# Fitting a nanobody to phosphoribosyl-ATP pyrophosphatase

How does a binder grip a surface that offers so little to hold? This site on an actinomycete phosphoribosyl-ATP pyrophosphatase spans helices and adjoining loops, where small residues such as alanine and glycine lie among charged ones. A nanobody must cover the nonpolar patches without stranding polar groups away from water.

All structures and outcomes here are computed predictions, not laboratory measurements.

Target sequence: MSIPVTPREVTRVTPVSPSRGAVPGAIPPRRRPVRHVEFPVVKTFEQLYAELAEKAATRPEGSGTVAQLDAGVHAIGKKIVEEAAEVWMAAEYESDEAAAEEISQLLYHLQVMMVARGLTPDDVYRYL

Starting nanobody: EVQLVESGGGLVQAGGSLRLSCVASGINPDLKFMAWYRQPPGNERDWVATILRDLTWYADSVKGRFTVSRDNAKNTLYLQMNSLEPEDTATYYCWDLVRNIWGQGTLVTVSS

This is the structural model for those sequences.
Amino acid sequence: MSIPVTPREVTRVTPVSPSRGAVPGAIPPRRRPVRHVEFPVVKTFEQLYAELAEKAATRPEGSGTVAQLDAGVHAIGKKIVEEAAEVWMAAEYESDEAAAEEISQLLYHLQVMMVARGLTPDDVYRYL
Amino acid sequence: EVQLVESGGGLVQAGGSLRLSCVASGINPDLKFMAWYRQPPGNERDWVATILRDLTWYADSVKGRFTVSRDNAKNTLYLQMNSLEPEDTATYYCWDLVRNIWGQGTLVTVSS
């Protein structure tokens, strides 16, 4: 079974500013106001789905999502069950933050399955 | 089982247009998630375009010139190719990403 090398595929938007790696000899640019900077743009379920669908379509090198899609429905299904168990254990024994993180991982793997089957969020929502 | 058959290839002058078809046959051939690839002579297959439901993506080399579309009633995927260039010469394949099946291809030759 091929498992993505990155521990988690879910992308978190970090408000970390850009590439001005502070070159020692350069005048430090005024890049970042303290605490003024807004928090990262948080992806909605639909925005994450669009990102995953794009990865499936364009197949960027090193994508854990592409690797899971290539591994197929059986492998994706095993990840879903694994992540569901982690959600349960986090809810029983860990912090709210840990539980939310595990829930986000489960949602990610459900979306990978949706992409693998060519299902969209609307296809799922009509049964809610 | 689903089978894919491409057609519509042929010889065309640079600047011309062609429309390729990929007809799916078999039980419930849902063409929801499909792609076009092409293989220039002596080269590897290159991605051209993908369609998922109403979302489309194009390789930079074909953006603005090629359009992928689907007619579910006819179980047919299309690739409209306009402003063709000699570098578009290739065998064009359709790929069903859900079923992981490929068509046999249709040859497009663009003469200058």

Residues are numbered sequentially along each chain, not by an antibody scheme. Each step mutates the nanobody and compares the result with the baseline, the best design up to that point.

## Step 1: W57G

What happens when W57 in CDR2 becomes glycine? The design ranks far worse, and the mutation is dropped.

The tryptophan lies across the target's A53, E54 and A57, and without it the nanobody has no dependable placement. Alanines leave a helix face open to a broad ring, so glycine probably gives up a major packing surface.

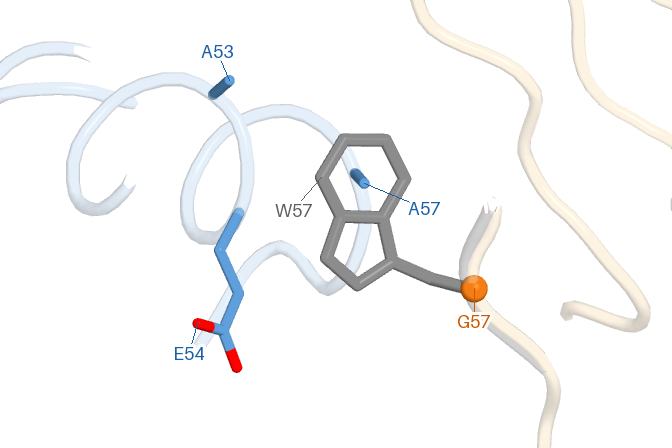
W57G overlaid on the earlier pose near target A53, E54 and A57, with the old side chain gray, the new residue orange and the target blue. The close-ups each come from a single predicted structure, whose polar contacts are dashed; only those that persist from model to model count as bonds in the text.

## Step 2: P29A, M34A and L97R

How do P29A and M34A in CDR1 fare together with L97R in CDR3? The trio is predicted to strengthen binding greatly and becomes the baseline.

Positions 29 and 34 have no consistent contact with the target before or after. L97 only grazes target A56, whereas R97 rests against target L69, hydrogen-bonds to its backbone and forms a salt bridge with D70. Those contacts are conspicuous, but this step cannot assign the gain to any one mutation.

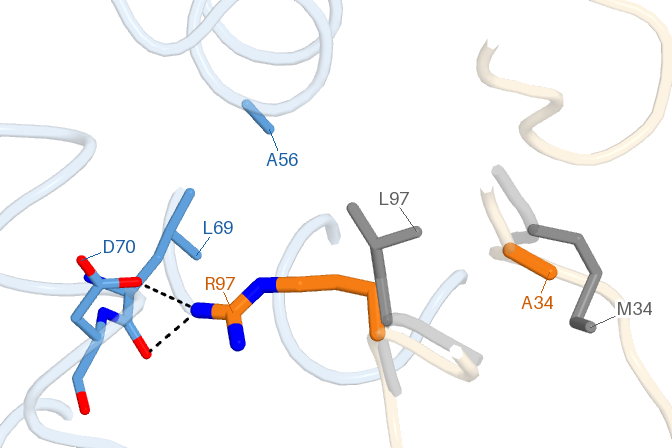
L97R and M34A, with target A56, L69 and D70.

## Step 3: R53A

Can alanine stand in for R53 in CDR2? The mutation is expected to reduce affinity, so arginine stays.

R53 leans on target T120 and forms a salt bridge with D123, while alanine merely brushes T120. The pose shifts, and the nanobody also loses F33's contact with target G118 and R97's hydrogen bond to L69. The long, positive side chain seems to help hold the binder in position.

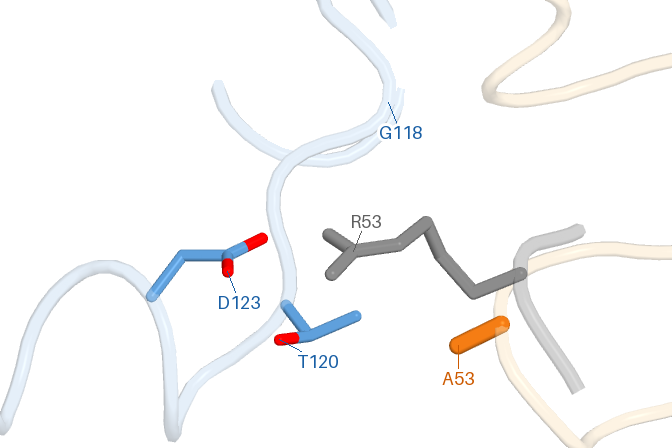
R53A, with target G118, T120 and D123.

## Step 4: R97D

What does reversing the charge in CDR3 with R97D do? It ranks worse and is set aside.

The contacts with target L69 and D70 give way to a faint touch on A116. The pose moves, and the nanobody's F33 leaves target G118. A short, negative side chain may be a poor fit within reach of the acidic D70.

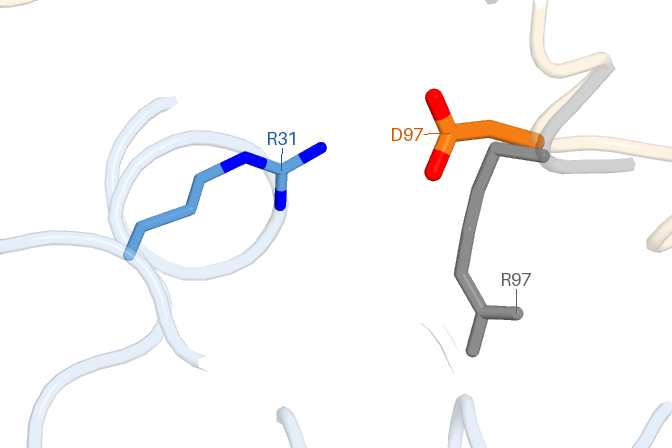
R97D with target R31, the old binder superimposed on the new pose.

## Step 5: R97Q

How does a neutral amide fare there, in R97Q? This design ranks better and takes over as the baseline.

Glutamine only skims target A56. Arginine's hydrogen bond and salt bridge are gone, as is F33's contact with target G118, so the contacts do not explain the gain. They do show that the salt bridge is dispensable. Exposed ion pairs often contribute little, because water competes for both partners.

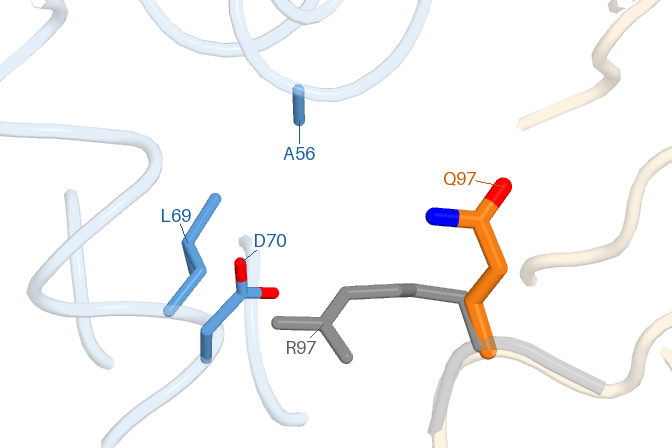
R97Q, with target A56, L69 and D70.

## Step 6: L55M

Does swapping leucine for methionine in CDR2, L55M, matter? It is predicted to strengthen binding and is carried forward.

Both side chains make only glancing contact with target Y49 and A53. The visible change lies elsewhere, as the nanobody's K32 gains a hydrogen bond to the backbone of target R117. Flexible methionine may let the binder settle differently, though that link is an inference.

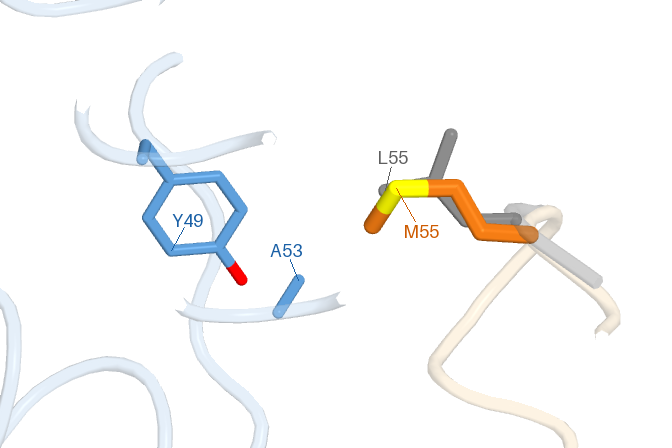
L55M, with target Y49 and A53.

## Step 7: K32L

What follows from K32L in CDR1? Predicted binding weakens sharply, and the baseline stands.

Lysine hydrogen-bonds to the backbone of target R117 and lies against G118, while leucine keeps no lasting contact. Carbonyls at the end of a helix often lack partners and welcome a positive donor. That may be why lysine suits this spot and a purely nonpolar side chain does not.

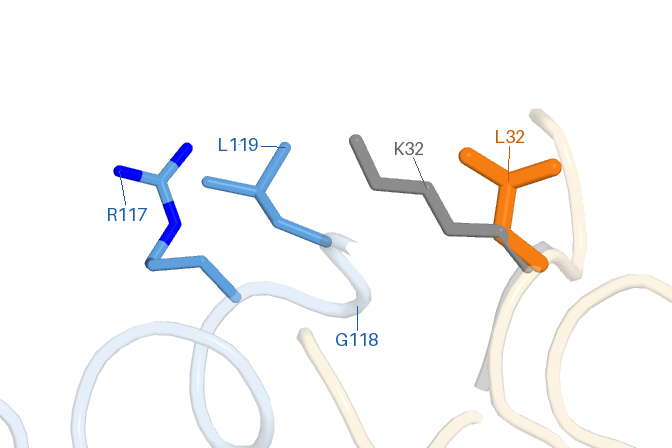
K32L, with target R117, G118 and L119.

## Step 8: T50L

How does the nanobody respond to T50L in CDR2? It ranks much worse, so threonine remains.

T50 sits against target A57, and the leucine variant yields no reliable binding arrangement. Leucine is more hydrophobic but also longer, and it may crowd a space that compact threonine already fills.

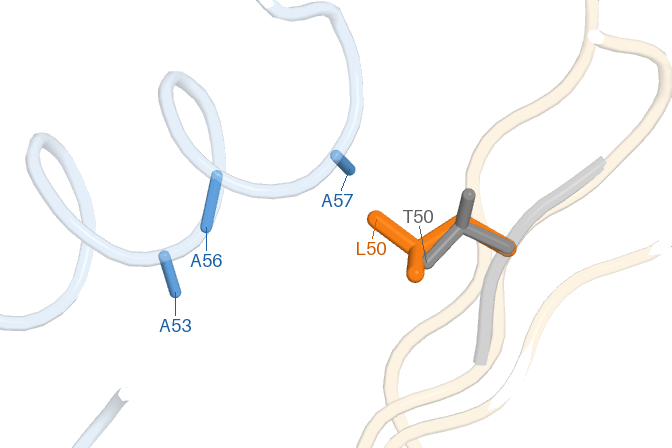
T50L overlaid on the earlier pose, with target A53, A56 and A57.

## Step 9: F33L, T50R and Q97E

What comes of combining F33L, T50R and Q97E, one in each CDR? A large reduction in affinity is expected, and none is kept.

In the baseline, F33 covers target A56 and V115, T50 meets A57, and Q97 grazes A56. The variant cannot be placed with confidence. A lost ring, a bulky charge at position 50 and an acid at 97 are all plausible causes, and their effects cannot be separated.

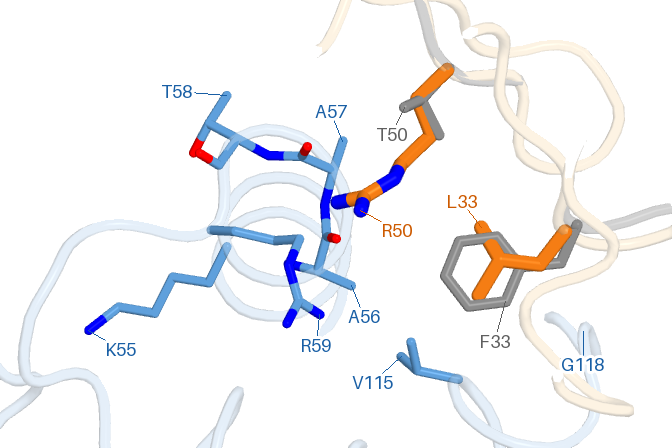
T50R and F33L overlaid on the earlier pose, with target residues including A56, A57, V115 and G118.

## Step 10: L52A

What is the effect of trimming CDR2 with L52A? The design falls far down the ranking and is discarded.

L52 touches target Y49, A53 and V115 only lightly, yet with alanine the pose becomes uncertain. Leucine may fill a nonpolar gap or support its own loop. Light contact evidently need not mean a minor role.

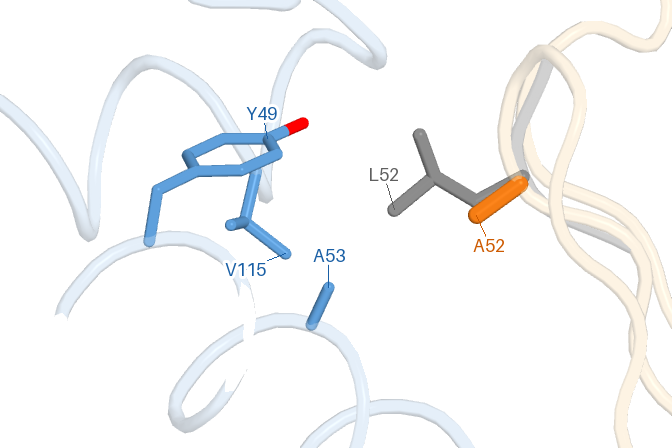
L52A overlaid on the earlier pose, with target Y49, A53 and V115.

## Step 11: F33V

Can valine do the work of F33 in CDR1? F33V is predicted to weaken binding greatly, and phenylalanine stays.

The ring's packing against target A56 and V115 shrinks to slight contact with V115 and G118. The nanobody's K32 also loses its hold on target R117 and G118, and R53 loses a hydrogen bond to the G118 backbone. The ring probably seats the binder so that these polar neighbors reach their partners.

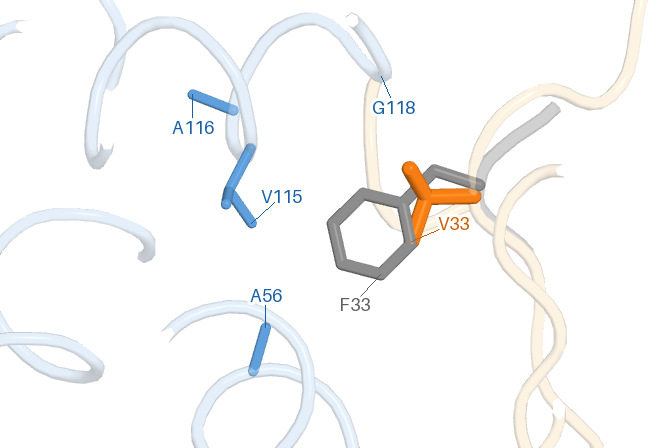
F33V, with target A56, V115, A116 and G118.

## Step 12: K32D, F33W and L52W

How do K32D and F33W in CDR1 fare alongside L52W in CDR2? Together they rank far worse, leaving the baseline unchanged.

No trustworthy pose emerges. Aspartate cannot replace lysine as a donor to the backbone of target R117, and the tryptophans may overfill the space around target Y49, A56 and V115. No single mutation can be blamed.

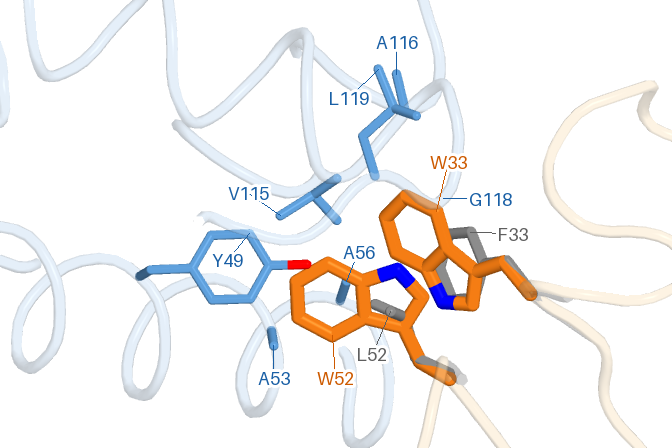
F33W and L52W overlaid on the earlier pose, with target residues including Y49, A53, A56 and V115.

## Step 13: A29P

What if A29P restores the original proline in CDR1? The ranking is about the same, and the baseline keeps alanine.

Neither residue makes sustained contact with the target. This suggests that the gain in step 2 came from M34A, L97R or both, although the surrounding sequence has changed since then.

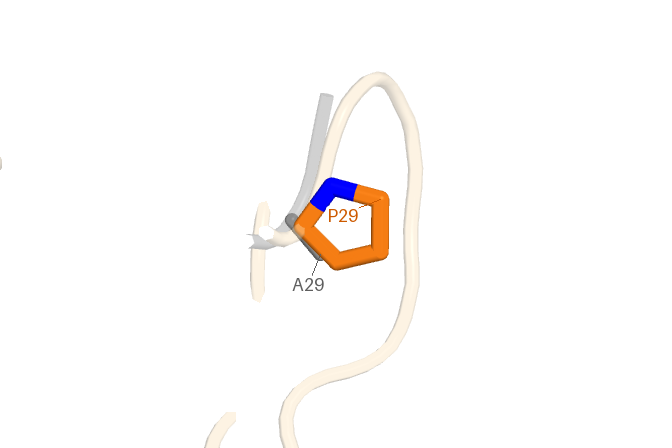
A29P, with no target residue near enough to be drawn.

## Step 14: W57Y

Is one aromatic as good as another in CDR2, as in W57Y? Expected affinity drops steeply, so tryptophan is retained.

Tryptophan spans target A53, E54 and A57, but with tyrosine the docking is unresolved. Taken with the glycine result, this suggests that the helix face needs the breadth of the fused rings, beyond aromatic character alone.

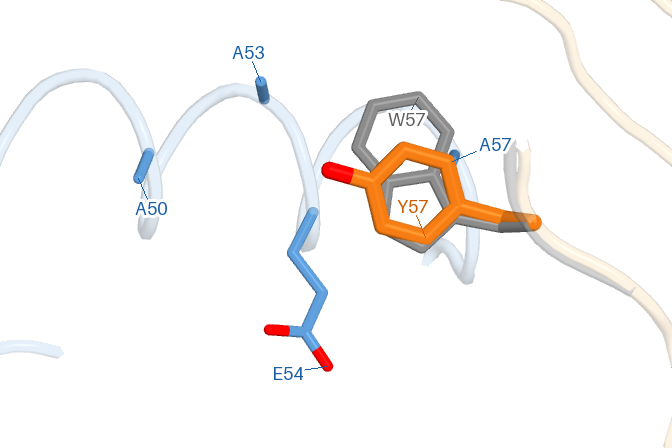
W57Y overlaid on the earlier pose, with target A50, A53, E54 and A57.

## Step 15: T50P

Where does T50P in CDR2 leave the design? It ranks far below the baseline and is not adopted.

Proline still meets target A57. The framework residue W47 gains a hydrogen bond to the backbone of target T58 but leaves A57, and K32 loses its bond to target R117. Proline's constrained backbone may distort the strand, which would mean that position 50 needs the right geometry as well as small size.

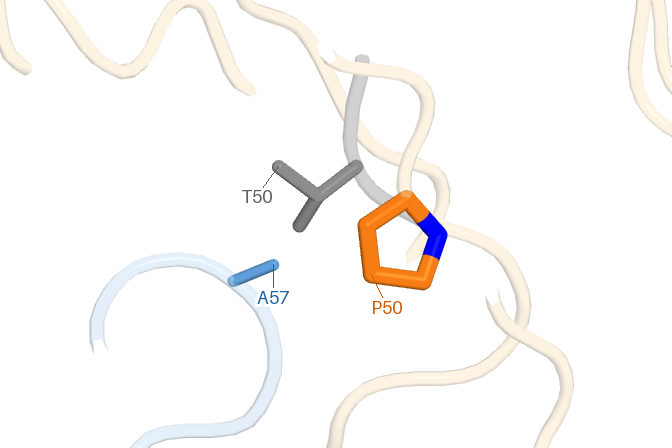
T50P, with target A57.

## Step 16: L52I

What about exchanging isomers in CDR2 with L52I? The prediction is for much weaker binding, and leucine stays.

Leucine's light contacts with target Y49, A53 and V115 give way to an uncertain placement. Isoleucine has the same volume but branches nearer the backbone. Since alanine also fares badly, the position appears to need leucine's particular shape and reach.

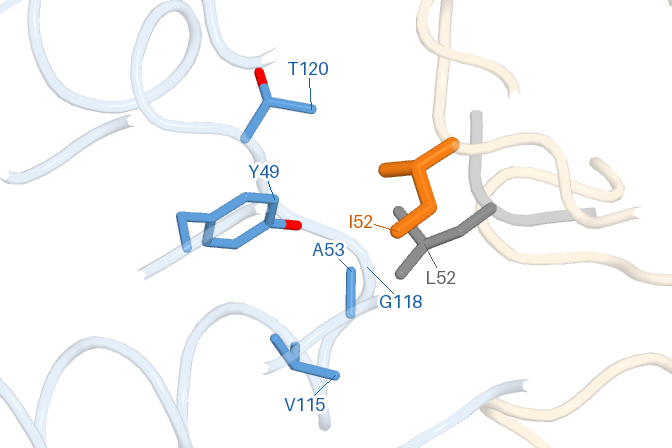
L52I, with target Y49, A53, V115, G118 and T120.

## Step 17: K32W, W95Y and V98Q

What results from K32W in CDR1 with W95Y and V98Q in CDR3? The combination ranks far worse and is left behind.

In the baseline, K32 engages target R117 and G118, W95 lies against R59, and V98 rests on R117. The variant has no convincing pose. Losing lysine fits the result of step 7, but neither CDR3 mutation is tested alone.

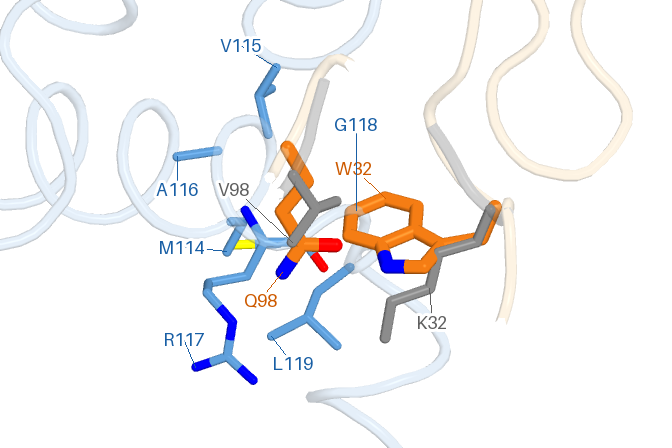
K32W and V98Q overlaid on the earlier pose, with target residues including V115, R117 and G118.

## The resulting nanobody

The best design is the baseline from step 6, carrying P29A, M34A, L55M and L97Q. It ranks far better than the start, and its interface is predicted with confidence.

Final sequence: EVQLVESGGGLVQAGGSLRLSCVASGINADLKFAAWYRQPPGNERDWVATILRDMTWYADSVKGRFTVSRDNAKNTLYLQMNSLEPEDTATYYCWDQVRNIWGQGTLVTVSS

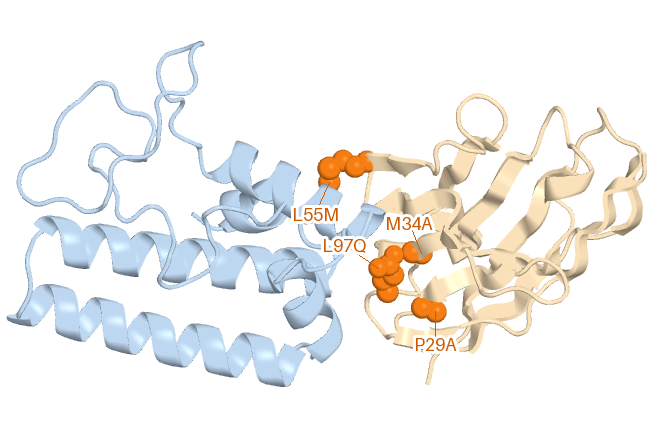
The whole final complex, with the target pale blue, the binder pale orange and side chains that differ from the start as orange spheres.

## What this target wants from a binder

The predictions favor closely fitted side chains over the target's small nonpolar residues. That means the binder's W57 across target A53, E54 and A57, its F33 over A56 and V115, its compact T50 against A57, and its L52 near Y49. The binder's W47, W95 and V98 add packing against target T58, R59 and R117, respectively, though none is tested alone.

Beside that packing, they favor long, positive hydrogen-bond donors: the binder's K32 for the backbone of target R117, and its R53 for the G118 backbone and the D123 carboxylate. At lightly contacting binder positions, methionine is preferred to leucine at 55, and glutamine to arginine or aspartate at 97. Position 29 accepts alanine or proline.

The predictions argue against shrinking the rings at binder positions 33 and 57, putting bulk or proline at 50, reshaping leucine 52, and removing the positive side chains at 32 and 53. Here, even swaps that look conservative, such as W57Y and L52I, carry a large predicted cost.